# Fitting a minibinder around a methionine on RacD1

A methionine sits in a short helix on the bacterial protein RacD1, its flexible, hydrophobic side chain surrounded by aromatic rings from a 78-residue minibinder. The structures and binding effects described here all come from computation, and none has been measured.

The target sequence: MTCKAEKIVGILGGMGPEATVDLMQRIISLTPATDDLDHIRCIVDNNPKVPSRIKAIIEGIGEDPGPCMADMGRRLETWGADFLVIACNTAHHYYQAVQDAVNIPVIHIVGLVTDHLIQKYPEHKKIGMLASPAVAMTGLYTKRFQSKGLIDIWPKPEVQQQMLEVIKSVKKGESGPEVTNRYKNICRHLAEQGATLAVVACTELSALDCNLPIPAVDAAQVLAQEIVDVAKNRKPLVTYI

The starting binder: MEVYTLEDFEKMSYEEFKEVFLDRVGNWFKQVFGLSEEAGRKLAEYWFNFFMKTNGLSNKEVIQELYFLFDGDKSFLN

Backbone model:
Amino acid sequence: MTCKAEKIVGILGGMGPEATVDLMQRIISLTPATDDLDHIRCIVDNNPKVPSRIKAIIEGIGEDPGPCMADMGRRLETWGADFLVIACNTAHHYYQAVQDAVNIPVIHIVGLVTDHLIQKYPEHKKIGMLASPAVAMTGLYTKRFQSKGLIDIWPKPEVQQQMLEVIKSVKKGESGPEVTNRYKNICRHLAEQGATLAVVACTELSALDCNLPIPAVDAAQVLAQEIVDVAKNRKPLVTYI
Amino acid sequence: MEVYTLEDFEKMSYEEFKEVFLDRVGNWFKQVFGLSEEAGRKLAEYWFNFFMKTNGLSNKEVIQELYFLFDGDKSFLN
């Protein structure tokens, strides 16, 4: 009964591979389990070979990632996934290509986070973004927030450079007081621009254990909790528009 | 659309590289944000200045940073 009643998540991953492993770790940590049988079946395509759209935009030549990601989705569905997730914010530019290729629901992380903010934090309209410049450049959060009456607040250029330096420091294994104090100061900068709540949309930033000057919502944690809730039949699959 | 290699970008003048960046990234922003051509180029100029002026990157380094941010970033959310 439990194995048949539970849903199997298919993960379009590899963009990047460490972020995919981090999502799997969060799913395990959030699953109430007394033995291995209680854990969720994940089918993961950890594919770092997905083509770069930036190469096509800037260099004028390159493969479209859409068909590759659609193929990943189809294969995960064929393997028995009951719903899909894309373990990468910027890859959600191709969300529709994946959703169109399959008959099972694809969770949209940006839509999910936006709905979570509205439901759990209805008093907060100005949201500080703790993320890399890549997330800003895709426009995914900006477009979704505008459609739902939220305002995304981003660091000014000099502070955005400091954020990139923090991210790179964490990738090198640095997480001491110098790094965490800089991170807190960046968050304070967002608060000074009127942000009352932050979204952490970067795995490296999630790894920093520090008190931020405003409350923060971790996008990866929201996704992992949704995966567990859907897979355990605690929540129906819904369209994220 | 003309195809450029990394070596081609490296050989461009500042002004040549700026125009290619504003054209291509501006068009991308036009499509992504639903902007006018002028507004898309203005947003692209913001990011061009972020890379070239604020970060002090060369033409080649801007292209490499874009690859790092979108292709080589191990962050879950990039």

That methionine is the target's Met137. Each round makes one or more replacements in the parent sequence, the best binder so far, and compares the variant with it.

## Helix 4 and the two ends of the binder

Round 1 makes Y67E/L69R/F76S. The binder's Tyr67 rests on target Lys55 and hydrogen-bonds to Glu59, its Leu69 lies against target Pro133, and its Phe76 only grazes the target. If these replacements are made, the binder is predicted to bind far worse. No reliable pose emerges. Putting charges at two packing positions is a plausible cause, but the three changes cannot be separated.

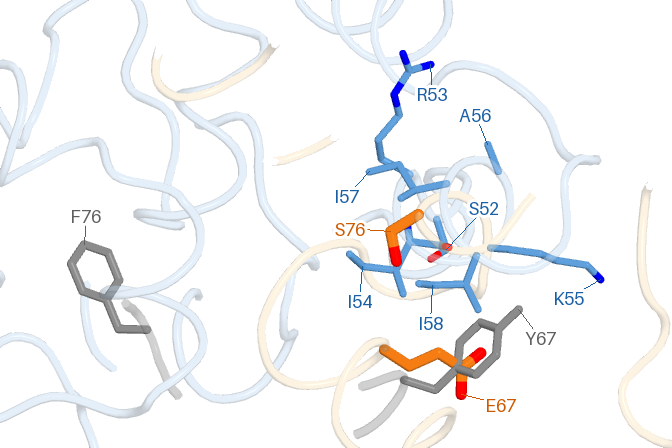
F76S and Y67E near target Ser52 to Ile58, with the variant laid onto the parent's pose, old side chains gray, new ones orange and target residues blue. Throughout, dashed lines are the polar contacts of just the one model drawn; some don't hold up in repeat predictions, and the text doesn't count them.

Round 2 tries V3I/Y4F/Y46F. Binder Val3 touches target Ile61, binder Tyr4 shares a backbone hydrogen bond with target Glu59, and binder Tyr46 meets target Pro157. Against the parent sequence, the prediction is weaker binding. The model cannot place the variant confidently, and the parent's contacts do not explain why such conservative changes should matter.

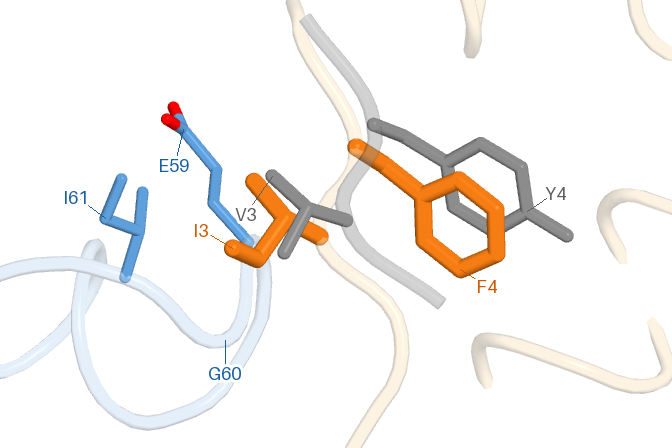
V3I and Y4F beside target Glu59, Gly60 and Ile61.

## The methionine helix and its surroundings

Round 3 makes F33R in helix 2, where the binder's phenylalanine lies across target Thr138 and Gly139. Carrying F33R, the binder is probably a much stronger binder than its parent. Arg33 keeps both contacts and adds hydrogen bonds to the backbone of target Ala136 and Met137, although binder Val32 loses its bond to target Lys143. Arginine likely suits this spot because its long stem can pack while its tip donates to backbone carbonyls. F33R joins the parent sequence.

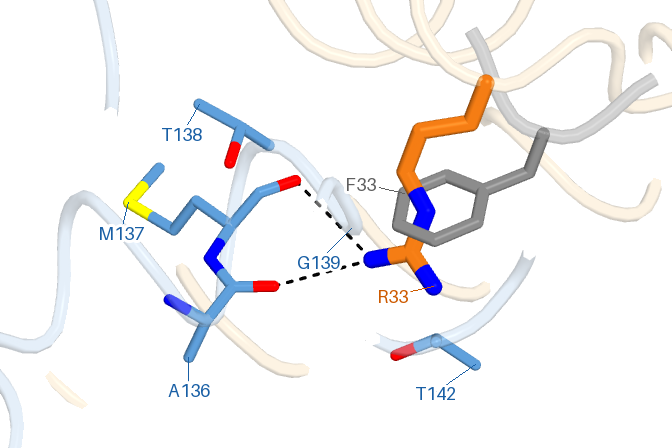
F33R beside target Ala136 to Gly139 and Thr142.

Round 4 tests E65M, replacing a binder glutamate that forms a salt bridge with target Lys168. In predicted binding, this variant is severely impaired. It has no dependable pose. Methionine cannot pair with the lysine's charge, which may account for the loss.

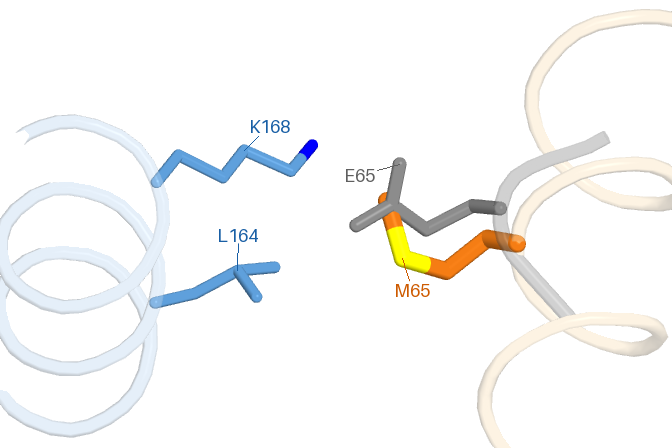
E65M near target Leu164 and Lys168, with the variant laid onto the parent's pose.

Round 5 makes L69F, at the binder leucine resting on target Pro133. If this replacement is made, computed binding becomes far worse. Phe69 touches target Pro133, Ala134 and Leu164, but binder Phe51 leaves target Met137, binder Phe50 leaves target Gln161, and binder Arg33 loses its bond to target Ala136. The larger ring probably gains its own contacts by pushing its neighbors out of place.

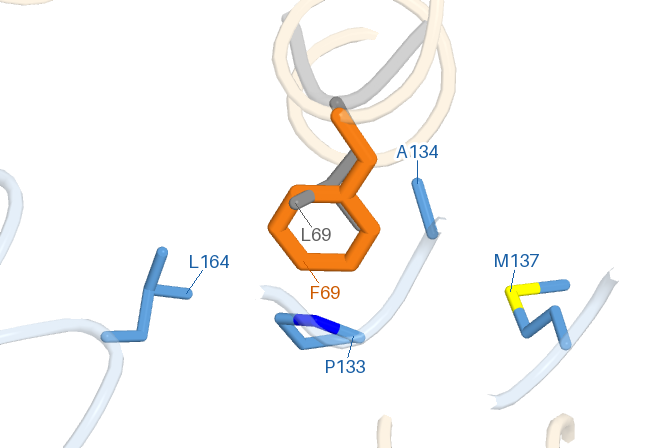
L69F among target Pro133, Ala134, Met137 and Leu164.

## Helix 3 and the polar contacts of helix 4

Round 6 tries N55A in helix 3, where the binder's asparagine leans on target Gln161. N55A versus the parent sequence: stronger, by prediction. Ala55 hardly reaches Gln161, and two helix 4 contacts disappear, so added packing does not explain the gain. Alanine favors a helix more than asparagine does and may steady the binder. N55A is carried forward.

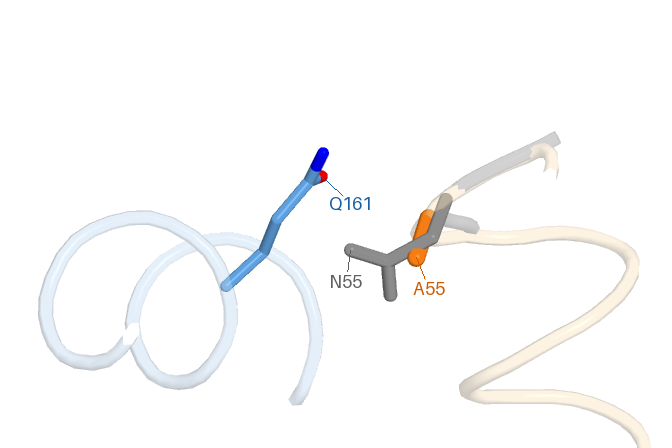
N55A next to target Gln161.

Round 7 combines Y4R/F50N/E65Y. Binder Tyr4 has its backbone bond to target Glu59, binder Phe50 covers target Pro157, Gln160 and Gln161, and binder Glu65 touches target Leu164 while pairing with Lys168. Carrying all three, the binder is expected to be much weaker than its parent. No convincing pose is found. Both an aromatic contact and a salt bridge are removed, so no single replacement can take the blame.

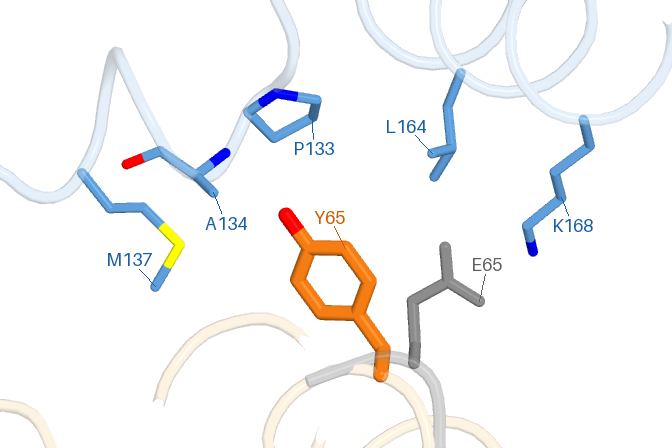
E65Y near target Pro133, Ala134, Met137, Leu164 and Lys168, with the variant laid onto the parent's pose.

Round 8 makes D71S. The binder's aspartate hydrogen-bonds to target Ser52 and the backbone of Arg53, and forms a salt bridge with that arginine. Modelled binding is impaired in this variant. Ser71 only brushes target Ser52, and the pose shifts. A short, neutral side chain apparently cannot do the work of a carboxylate on this loop.

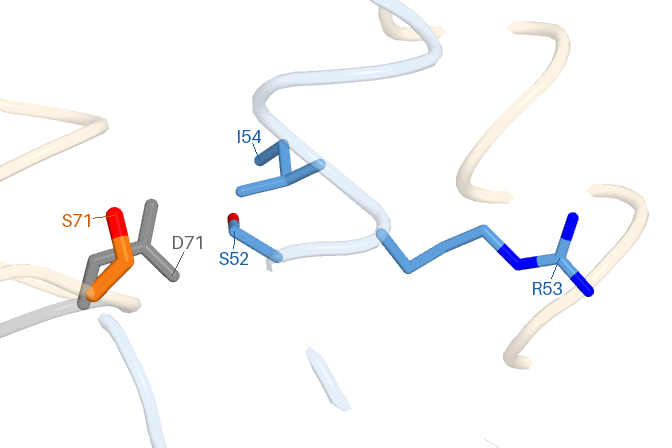
D71S beside target Ser52, Arg53 and Ile54.

Round 9 tests F50L, changing only the binder ring that spans target Pro157, Gln160 and Gln161. If leucine takes its place, the binder should bind far worse, according to the prediction. The pose becomes uncertain. Leucine is still hydrophobic, which suggests that the ring's breadth and flatness matter, as they often do against proline.

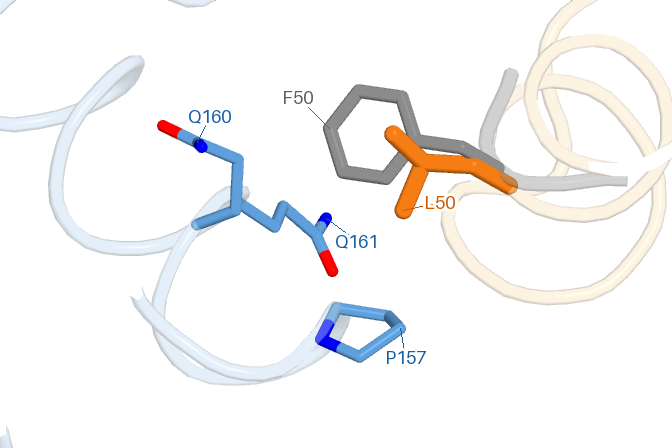
F50L near target Pro157, Gln160 and Gln161, with the variant laid onto the parent's pose.

Round 10 makes A55G, at the binder alanine that barely reaches target Gln161. Compared with the parent sequence, A55G is computed to bind more weakly. Gly55 makes equally little contact, while binder Thr54 trades target Pro157 for Gln161. Helix stability could explain all three residues seen at position 55, since asparagine and glycine are both poorer helix formers than alanine.

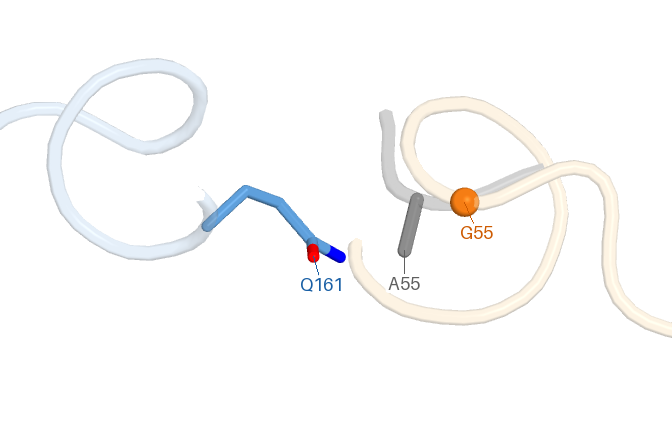
A55G next to target Gln161.

## The isoleucine patch and the proline rim

Round 11 brings V3A/V25I/K74S. Binder Val3 sits on target Ile61, binder Val25 just reaches target Ile58, and binder Lys74 now only skims target Pro48 and Val50. Carrying these replacements, the binder is predicted to be stronger than its parent. Ala3 keeps the Ile61 contact, Ile25 settles against Ile58, and Ser74 grazes target Lys171. The extra carbon at position 25 may fill a hydrophobic gap, but its contribution is not isolated. All three enter the parent sequence.

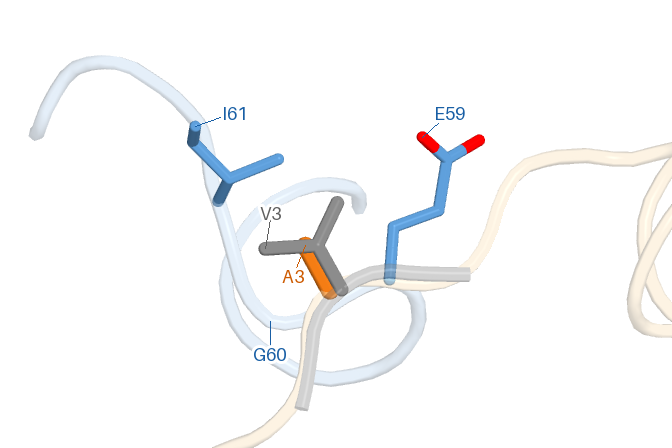
V3A beside target Glu59, Gly60 and Ile61.

Round 12 tries T54I, where the binder's threonine meets target Pro157 and Glu158. Expected binding is badly impaired for this variant. The model finds no secure placement. Isoleucine is larger and lacks the hydroxyl, so it may fit poorly beside a charged glutamate.

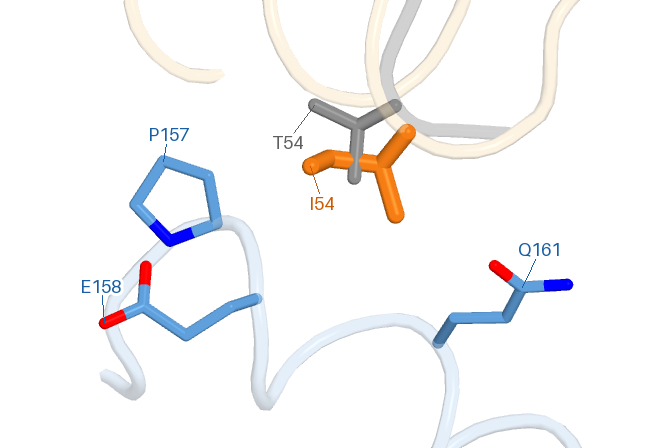
T54I near target Pro157, Glu158 and Gln161.

## The aromatic cluster and the lysine flank

Round 13 makes F51M, at one of the binder rings touching target Met137. If this replacement is made, predicted binding is far worse. Met51 holds no steady target contact, and binder Trp28 also loses Met137. Aromatic rings interact well with methionine sulfur, and a flexible chain probably cannot keep this cluster in shape.

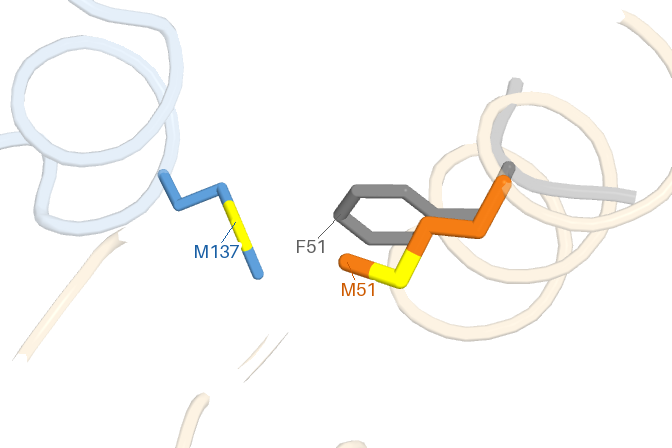
F51M beside target Met137.

Round 14 applies E65M to the current parent sequence, whose Glu65 touches target Leu164 and pairs with Lys168. E65M versus this parent: much weaker in the model. The pose shifts, Met65 lands on target Ala136 and Met137, and binder Arg24 and Arg33 each lose a hydrogen bond. Together with round 4, this suggests that the salt bridge helps hold the binder in register.

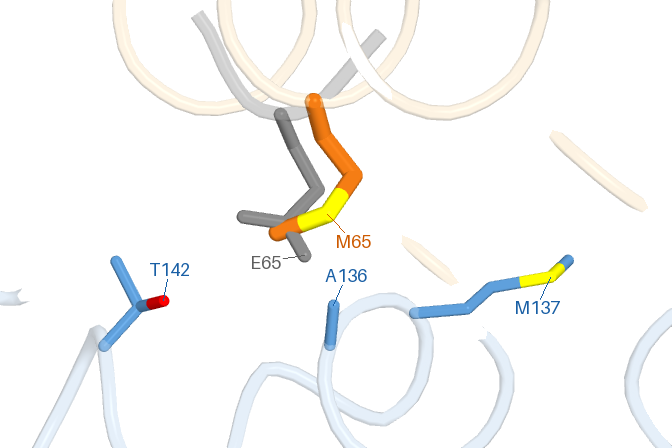
E65M with target Ala136, Met137 and Thr142, the parent binder laid onto the new pose.

Round 15 tests W28F, where the binder's tryptophan bridges target Ile57 and Met137. Carrying W28F, the binder is expected to be weaker than its parent. Phe28 touches target Ile54 and Ile57 but no longer Met137, and several hydrogen bonds rearrange. A single ring seems too small to span both surfaces.

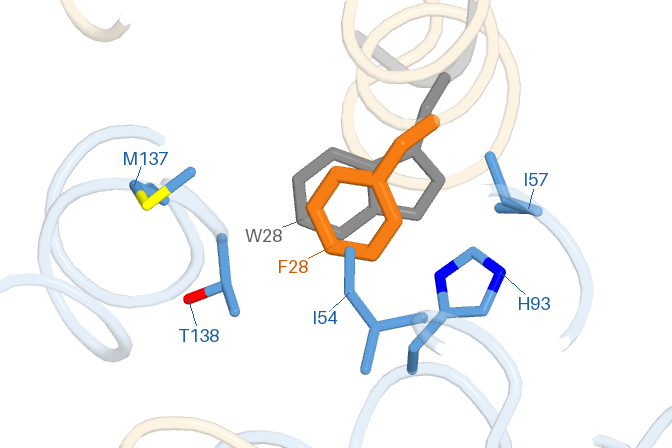
W28F among target Ile54, Ile57, His93, Met137 and Thr138.

Round 16 makes F29W, at the adjacent binder ring on target Met137. The variant's computed binding is greatly impaired. Trp29 keeps that contact, but binder Trp28 loses it, and binder Phe70 gives up a backbone bond to target Arg53. A second tryptophan here likely crowds the first.

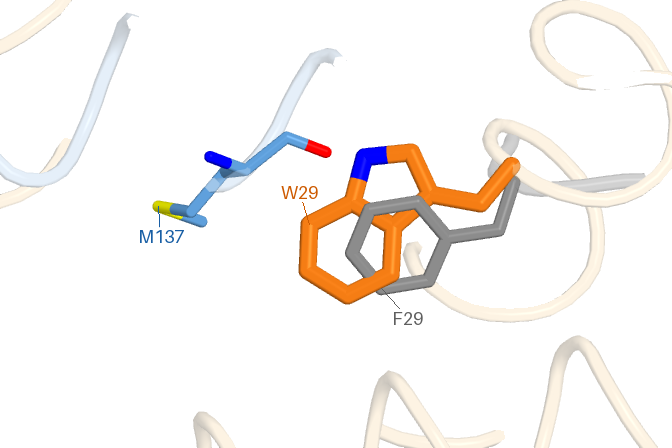
F29W beside target Met137.

## What RacD1 wants from a binder

The best design comes from round 11 and carries V3A/V25I/F33R/N55A/K74S. It has a confidently modelled interface and is predicted to bind far better than the starting binder.

Its sequence: MEAYTLEDFEKMSYEEFKEVFLDRIGNWFKQVRGLSEEAGRKLAEYWFNFFMKTAGLSNKEVIQELYFLFDGDSSFLN

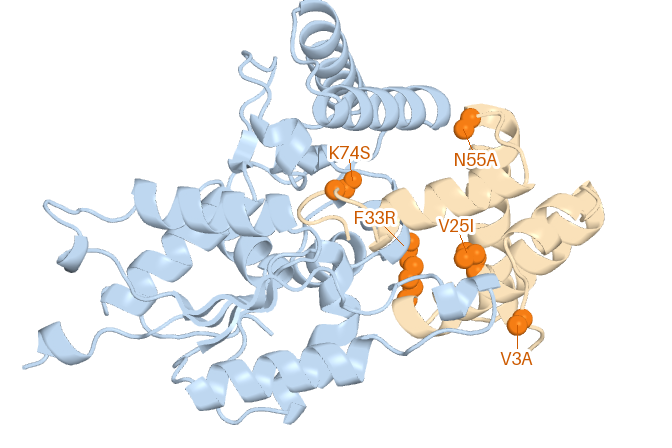
The whole final complex, with the target pale blue, the binder pale orange and side chains that differ from the start as orange spheres.

The predictions favor a closely fitted aromatic cluster around target Met137, made of binder Trp28, Phe29, Trp47, Phe51 and Phe70. Of these, positions 28, 29 and 51 are each changed, and each prefers its original ring. The clearest gain comes from binder Arg33, which both packs and hydrogen-bonds to the backbone of the methionine's helix.

Around that center, the models favor a ring at binder position 50 and threonine at 54 against target Pro157, leucine at 69 against target Pro133, and helix-forming alanine at 55. Hydrophobic side chains, including binder Ile25, cover target Ile58, though Ile25 is only tested alongside other replacements. Two binder acids appear to anchor the flanks, Glu65 at target Lys168 and Asp71 at target Arg53.

The predictions argue against neutralizing those acids, giving up the rings at binder positions 50 and 51, shrinking Trp28, adding bulk at 29, 54 or 69, or placing glycine at 55. On this surface, a side chain that gains contacts can still lower predicted binding if its neighbors lose theirs.